Client: The target is a glycosyltransferase from Cronobacter: MALALSQSDAVITHGGLNTVMDAIASATPLLVVPLAFDQPGVAARVEHCGIGQRISRFAGRRTFARKLKTLLGDDRCRARLVAMQRALA

The starting nanobody, numbered sequentially like the target, is: QVQLQESGGGLVQAGGSLRLSCAASGNISNADFLGWYRQAPGKERELVAGIILIGLLLYADSVKGRFTISRDNAKNTVYLQMNSLKPEDTAVYYCAVLAPNPGSPGEPRLYWGQGTQVTVSS

Computed backbone of the complex, before any changes:
Amino acid sequence: MALALSQSDAVITHGGLNTVMDAIASATPLLVVPLAFDQPGVAARVEHCGIGQRISRFAGRRTFARKLKTLLGDDRCRARLVAMQRALA
Amino acid sequence: QVQLQESGGGLVQAGGSLRLSCAASGNISNADFLGWYRQAPGKERELVAGIILIGLLLYADSVKGRFTISRDNAKNTVYLQMNSLKPEDTAVYYCAVLAPNPGSPGEPRLYWGQGTQVTVSS
């Protein structure tokens, strides 16, 4: 189940494909908390492509906050998302 | 810099099939996005089919079930199999790849082929 988009700053999700595609369409970086099904593979692809980061479901609050802060400050991630957004439009 | 060359276009009767090929000068196996677009006379260029995130397939609603995008990483080639062709599929078809920009490595660039004409007669 995907977490709701908060402010178009970042998407926190388990890695459902529809939510990932919505994030790309809005050029919004992803923080993926994979649980089951195809989610680990999607999470790996998101991280490899440089449009988000994975986080373990067992990670604590401090790790989550640190990764989110890093993600929100990552200009290269945003540039890649904008490029993908434009290719899909 | 990636260079792309489309081939396989031509004239075909409605209901027929064509297979388009797009040969790339560079390695496309890790491209963030690979796609086929088309532009009919007087219309805007539109995405027809794509491969994103190294494996997720996308199709325009107008071609779902009739067109299949694929790639052969060993040959550095992207394909578009077009079945059950209709006159409204008539267009110039372009291959595109999202790849690193050498001048701005953190800002990928969309590279385009020159296009191949597909004409579907009734």

Consultant: Every structure and binding change here is a computed prediction, not a measurement.

Client: The first candidate is L53G/P108L. Binder Leu53 in CDR2 rests against target Cys49 and Ile51, and Pro108 in CDR3 against target Arg80 and Ala83. Does the pair weaken or strengthen association?

Consultant: It greatly weakens predicted association, leaving no reliable bound arrangement. Stripping away leucine's hydrophobic side chain may contribute, but either swap could be responsible.

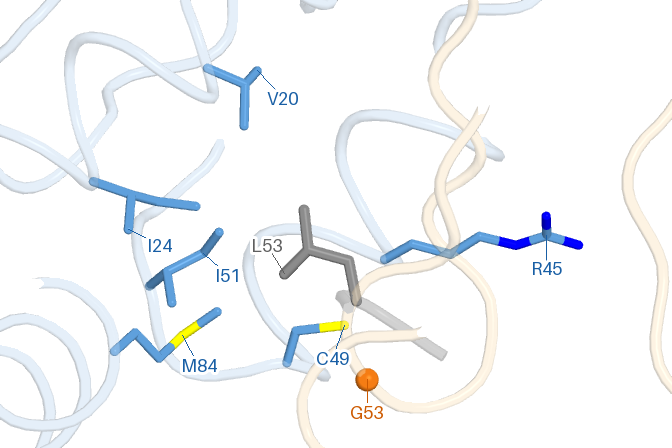
L53G near target Cys49 and Ile51, with the old side chain gray, the new orange and target residues blue. These views use one predicted model apiece and draw its polar contacts as dashes; the description keeps to bonds found in a majority of the models.

Client: Would N30D/L53T be a step backward? Besides Leu53, it changes CDR1's Asn30, which grazes target His48.

Consultant: Yes, modelled binding worsens. Asp30 has no stable partner, and Thr53 keeps target Cys49 but loses Ile51, perhaps being too small and polar for that patch.

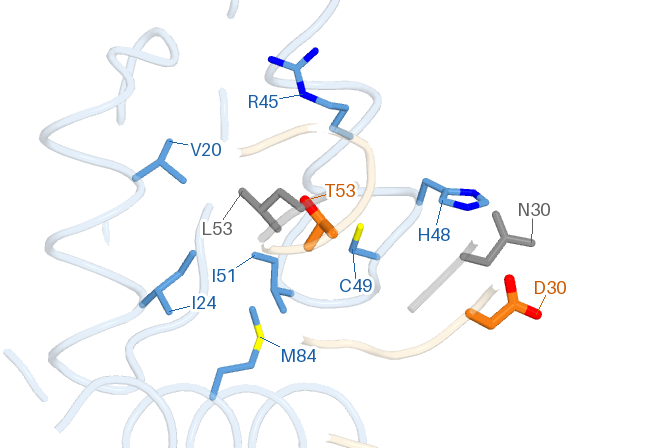
N30D/L53T beside target His48, Cys49 and Ile51.

Client: Asp32 in CDR1 forms a salt bridge with target Arg80 and touches Met84. Could D32A boost binding?

Consultant: Yes, a boost is predicted, making this the working design. Ala32 sits against target Cys49 and Met84. A small nonpolar group probably fits here better than a carboxylate, which is costly to bury even when paired.

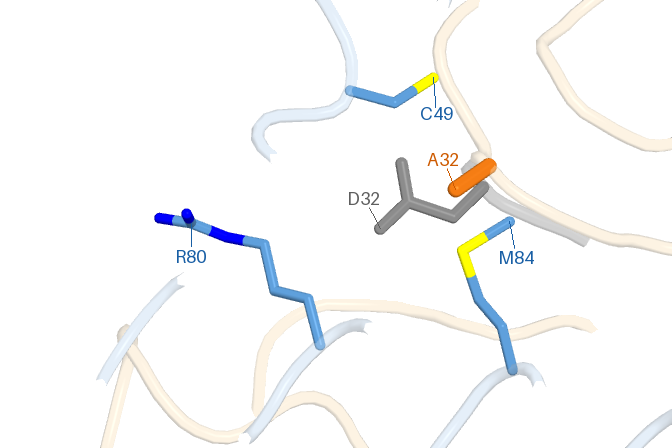
D32A among target Cys49, Arg80 and Met84.

Client: CDR2's Ile54 touches target His48 and Cys49, while CDR3's Asn101 has no steady partner. Is I54E/N101L predicted to bind less well?

Consultant: No, better binding is predicted, and both swaps stay. Glu54 keeps those contacts and hydrogen-bonds to target His48, whose backbone now bonds to binder Asn30. Leu101 only brushes target Arg80, so the new bonds seem the likelier explanation, though neither swap is isolated.

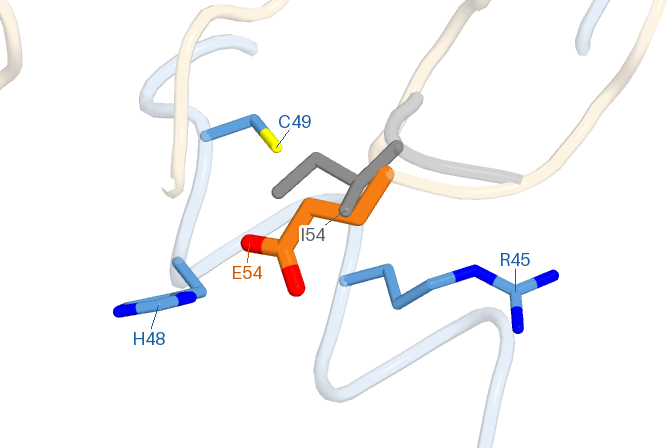
I54E with target Arg45, His48 and Cys49.

Client: In CDR3, Glu107 skims target Arg76 and Ala79, and Pro108 now lies against both, plus Arg80. Does E107I/P108L enhance affinity?

Consultant: No, predicted affinity is greatly diminished. Ile107 finds no lasting contact, and Leu108 shifts to target Arg80 and Ala83. Losing proline's rigidity may reshape the loop.

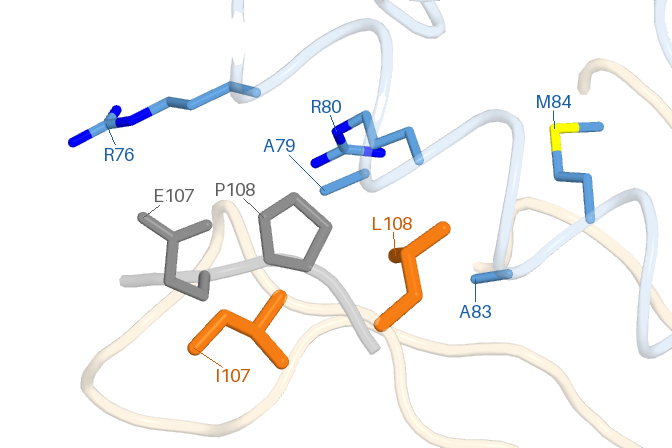
E107I/P108L along target Arg76, Ala79, Arg80 and Ala83.

Client: CDR3's Pro100 lightly touches target Arg76 and Arg80, and Ser104's backbone hydrogen-bonds to that Arg76. Does P100L/S104D weaken or strengthen association?

Consultant: It sharply weakens it in the model. Leu100 reaches target Arg80, but Asp104 loses the bond and binder Ala32 loses its packing, suggesting that the altered loop disturbs its neighbours.

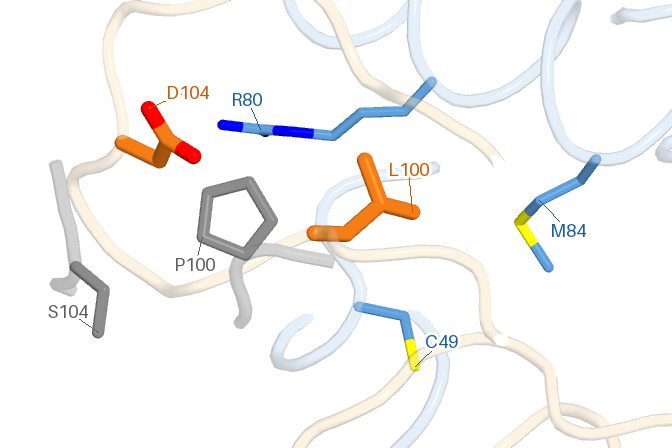
P100L/S104D near target Cys49, Arg80 and Met84, with the old binder overlaid on the new pose.

Client: Would L101F, where the binder just brushes target Arg80, be a step backward?

Consultant: Yes, computed binding worsens. Phe101 adds no packing, and hydrogen bonds from binder Asn30 and Leu53 to target His48 and Arg45 disappear. The ring may nudge the binder out of position.

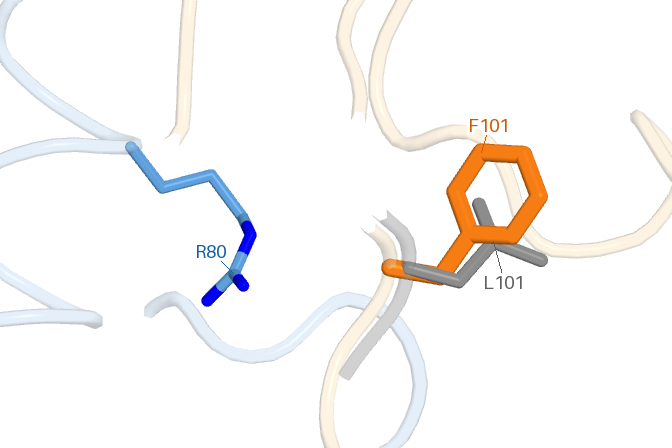
L101F beside target Arg80.

Client: Leu98 in CDR3 nestles against target Arg80 and Met84. Could L98E boost binding?

Consultant: No, a large reduction is predicted. Glu98 gains a salt bridge to target Arg80 and a bond to Met84's backbone, yet binder Asn30, Ala32 and Phe33 all lose contacts. Burying the charge probably costs more than pairing it returns.

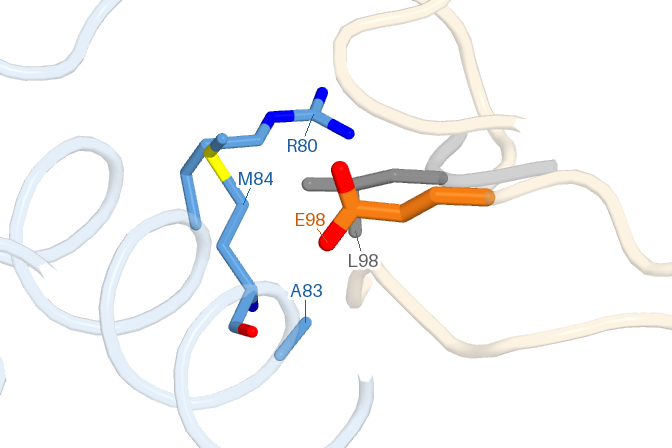
L98E against target Arg80, Ala83 and Met84.

Client: Binder Ala32 and Leu98 both touch target Arg80 and Met84. Would one expect A32G/L98Y to bind less well?

Consultant: Yes, predicted binding is far weaker, with no dependable pose. Tyrosine may crowd the site, or glycine may loosen CDR1.

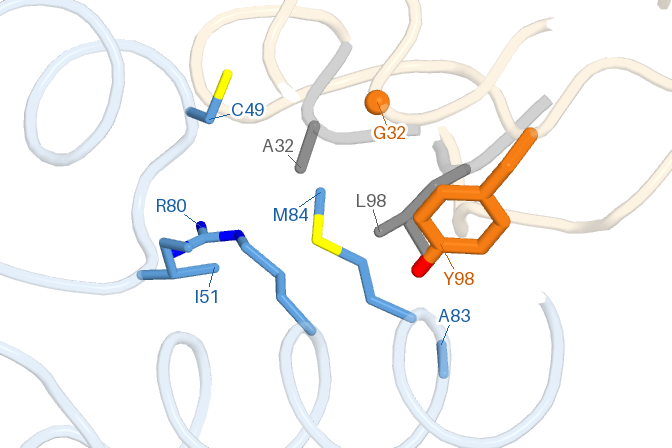
A32G/L98Y near target Cys49, Arg80 and Met84.

Client: Does L98W alone, replacing that same leucine, enhance affinity?

Consultant: No, modelled affinity falls steeply, and no convincing complex emerges. Tryptophan is hydrophobic but probably too bulky here.

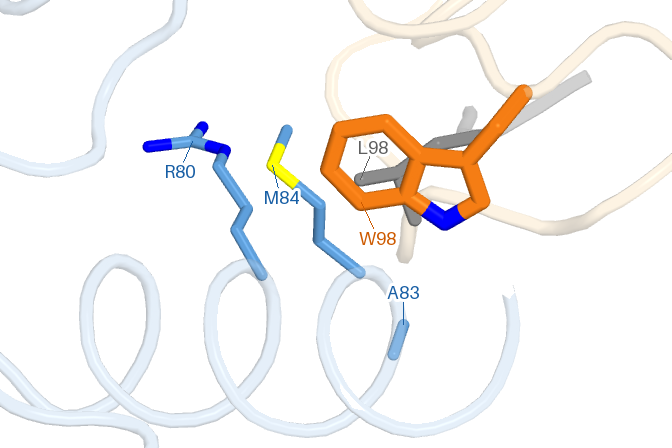
L98W with target Arg80, Ala83 and Met84.

Client: Binder Glu54 bonds to target His48 and touches Cys49. Does E54G weaken or strengthen association?

Consultant: It weakens predicted association. Gly54's backbone bonds to target Arg45, but both hydrogen bonds to target His48 vanish. This suggests that the glutamate side chain contributes, although glycine's flexibility could also matter.

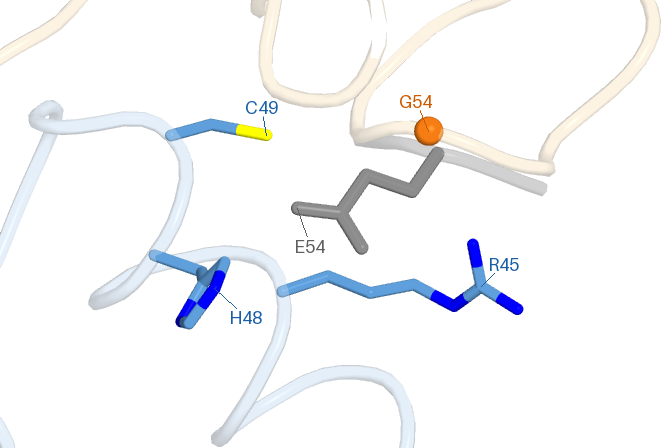
E54G beside target Arg45, His48 and Cys49.

Client: In CDR2, Leu56 scarcely reaches target Leu17, and Leu58 skims target Met21 and Leu88. Would L56I/L58Q be a step backward?

Consultant: No, a predicted step forward, and both join the working design. Ile56 settles against target Leu17 and Met21, while Gln58 remains peripheral. Isoleucine's branching may suit that hydrophobic helix face, but the credit cannot be divided.

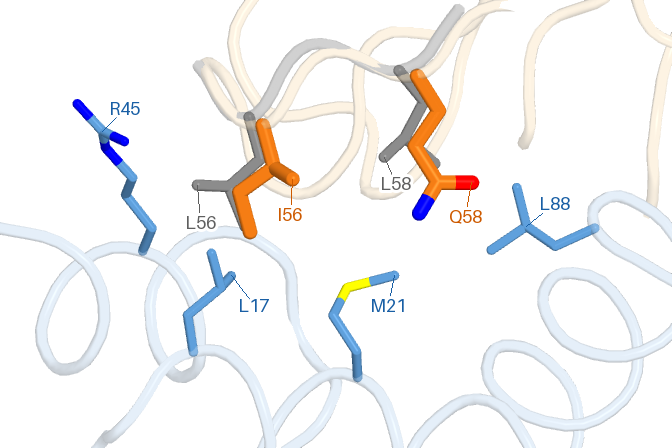
L56I/L58Q near target Leu17, Met21 and Leu88.

Client: Binder Leu53 now contacts target Val46, Cys49 and Ile51, and CDR3's Pro105 grazes target Arg76. Could L53V/P105R boost binding?

Consultant: No, it is expected to stay level, so neither is kept. Val53 touches target Arg45 and Val46, and its backbone bonds to that arginine, perhaps offsetting lost packing. Arg105 remains marginal.

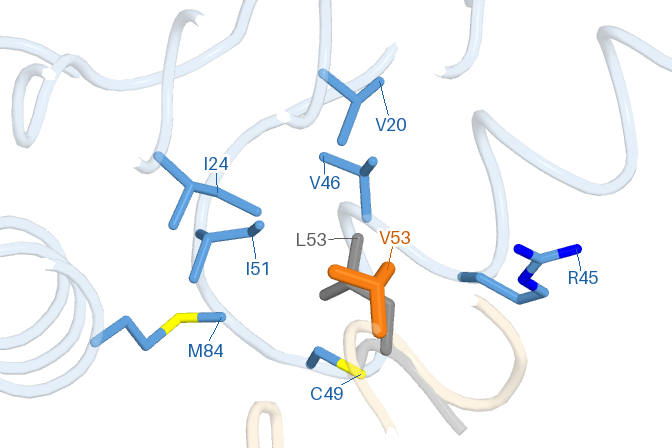
L53V among target Arg45, Val46, Cys49 and Ile51.

Client: G55A/P105R pairs that proline swap with one at CDR2's Gly55, which skims target Arg45. Is this candidate expected to bind less well?

Consultant: No, comparable binding is predicted, and the working design stands. Ala55 leans on target Arg45, but binder Gly106 loses its bond to target Arg76, so gains and losses may cancel.

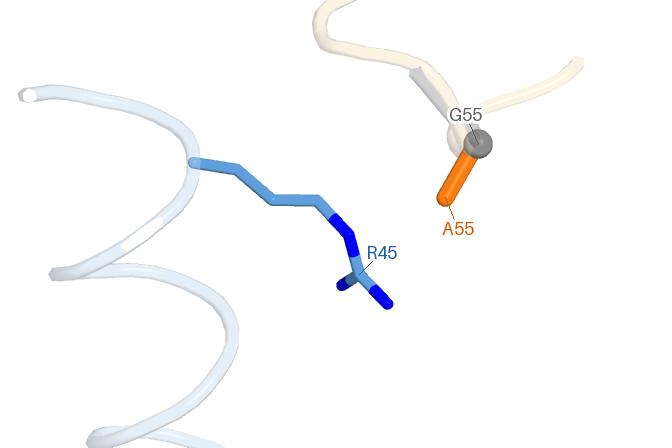
G55A beside target Arg45.

Client: Binder Leu98 now lies against target Arg80, Ala83 and Met84. Does L98F enhance affinity?

Consultant: No, computed affinity is much diminished. Phe98 keeps the same partners, but CDR1's contacts rearrange, with Ala32 leaving target Arg80 and Phe33 leaving target Met84. The ring probably displaces its neighbours.

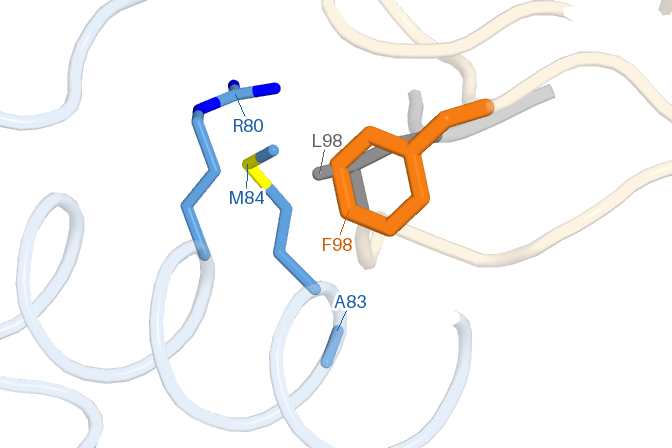
L98F against target Arg80, Ala83 and Met84.

Client: CDR3's Gly106 hydrogen-bonds through its backbone to target Arg76. Would G106S be a step backward?

Consultant: Yes, predicted binding worsens. Ser106 loses the bond and merely grazes that arginine. Glycine may permit a backbone shape that serine disfavors.

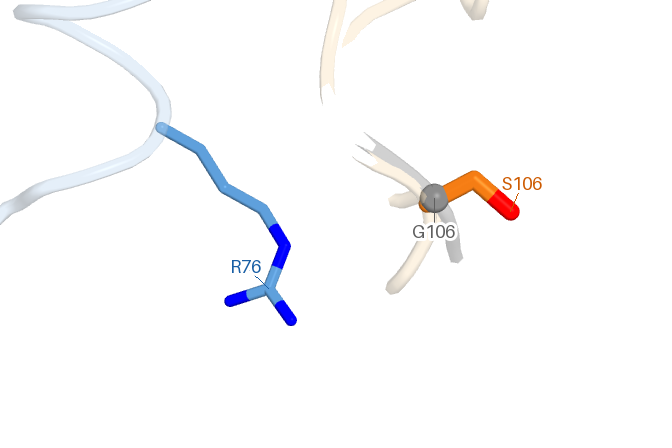
G106S next to target Arg76.

Client: Binder Ile56 touches target Leu17 and Met21, and CDR3's Pro102 touches target Cys49, Gly50 and Arg80. Could I56V/P102F boost binding?

Consultant: No, a reduction is predicted. Phe102 gains no partners, while the shorter Val56 loses target Met21. Thinner hydrophobic packing is a plausible cause, as is losing proline's stiffness.

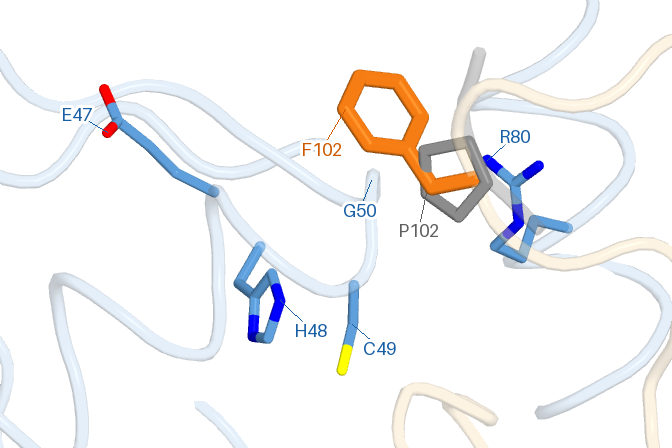
P102F near target Cys49, Gly50 and Arg80.

Client: In CDR2, Ile52 meets target Met21 and Leu88, and Leu53 meets target Val46, Cys49 and Ile51. Would one expect I52V/L53V to bind less well?

Consultant: No, comparable binding is expected, and neither is adopted. Val52 retains both partners, and Val53 again touches target Val46 and bonds to Arg45. Modest hydrophobic trimming seems tolerated here.

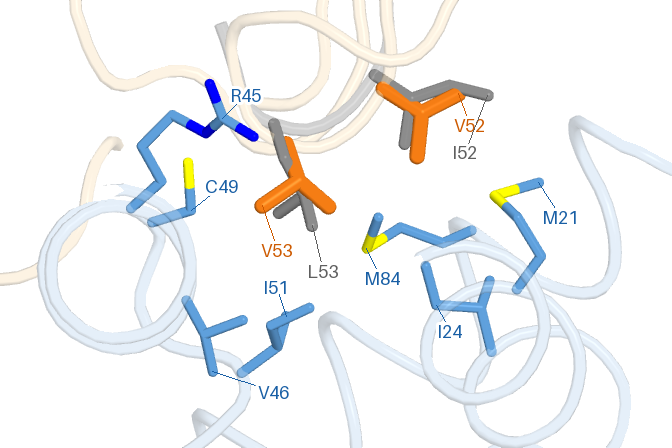
I52V/L53V among target Met21, Arg45, Val46 and Cys49.

Client: Which design comes out best?

Consultant: The one carrying D32A/I54E/L56I/L58Q/N101L, with a confidently modelled interface and far better predicted binding than the start: QVQLQESGGGLVQAGGSLRLSCAASGNISNAAFLGWYRQAPGKERELVAGIILEGILQYADSVKGRFTISRDNAKNTVYLQMNSLKPEDTAVYYCAVLAPLPGSPGEPRLYWGQGTQVTVSS

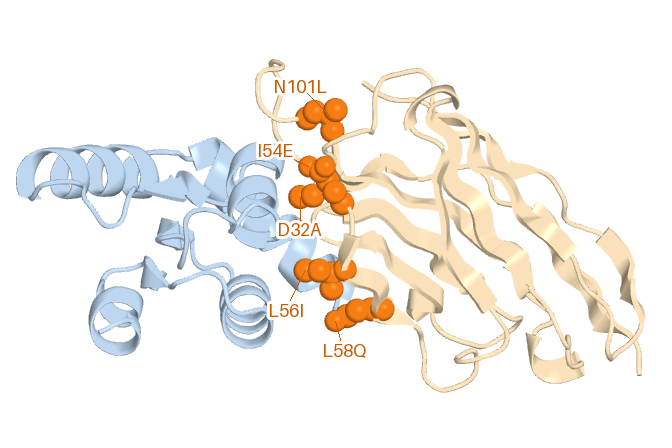
The final complex, with the target pale blue, the binder pale orange and changed side chains as orange spheres.

Client: What does this target want from a binder?

Consultant: The predictions favor closely fitted nonpolar side chains around target Arg80 and Met84: small alanine at binder position 32 and leucine at 98. Binder Phe33 and Leu110 extend that surface to target Ala87, whose backbone bonds to framework Tyr37, though these three go unvaried.

In CDR2, they favor aliphatic residues at 52, 53 and 56, covering target Leu17, Met21, Val46, Ile51 and Leu88. Binder Glu54 and Asn30 supply hydrogen bonds to target His48. In CDR3, Pro102 and Pro108 flank target Arg80, while the backbones of Ser104 and Gly106 hold target Arg76.

They disfavor aromatics at binder position 98, acids at 32 or 98 despite the salt bridges, and glycine at 54. Candidates with glycine or threonine at 53, or without proline at 100, 102 or 108, also fare poorly, though each carries a second swap. Overall, the predictions favor new contacts that leave most of the surrounding fit intact.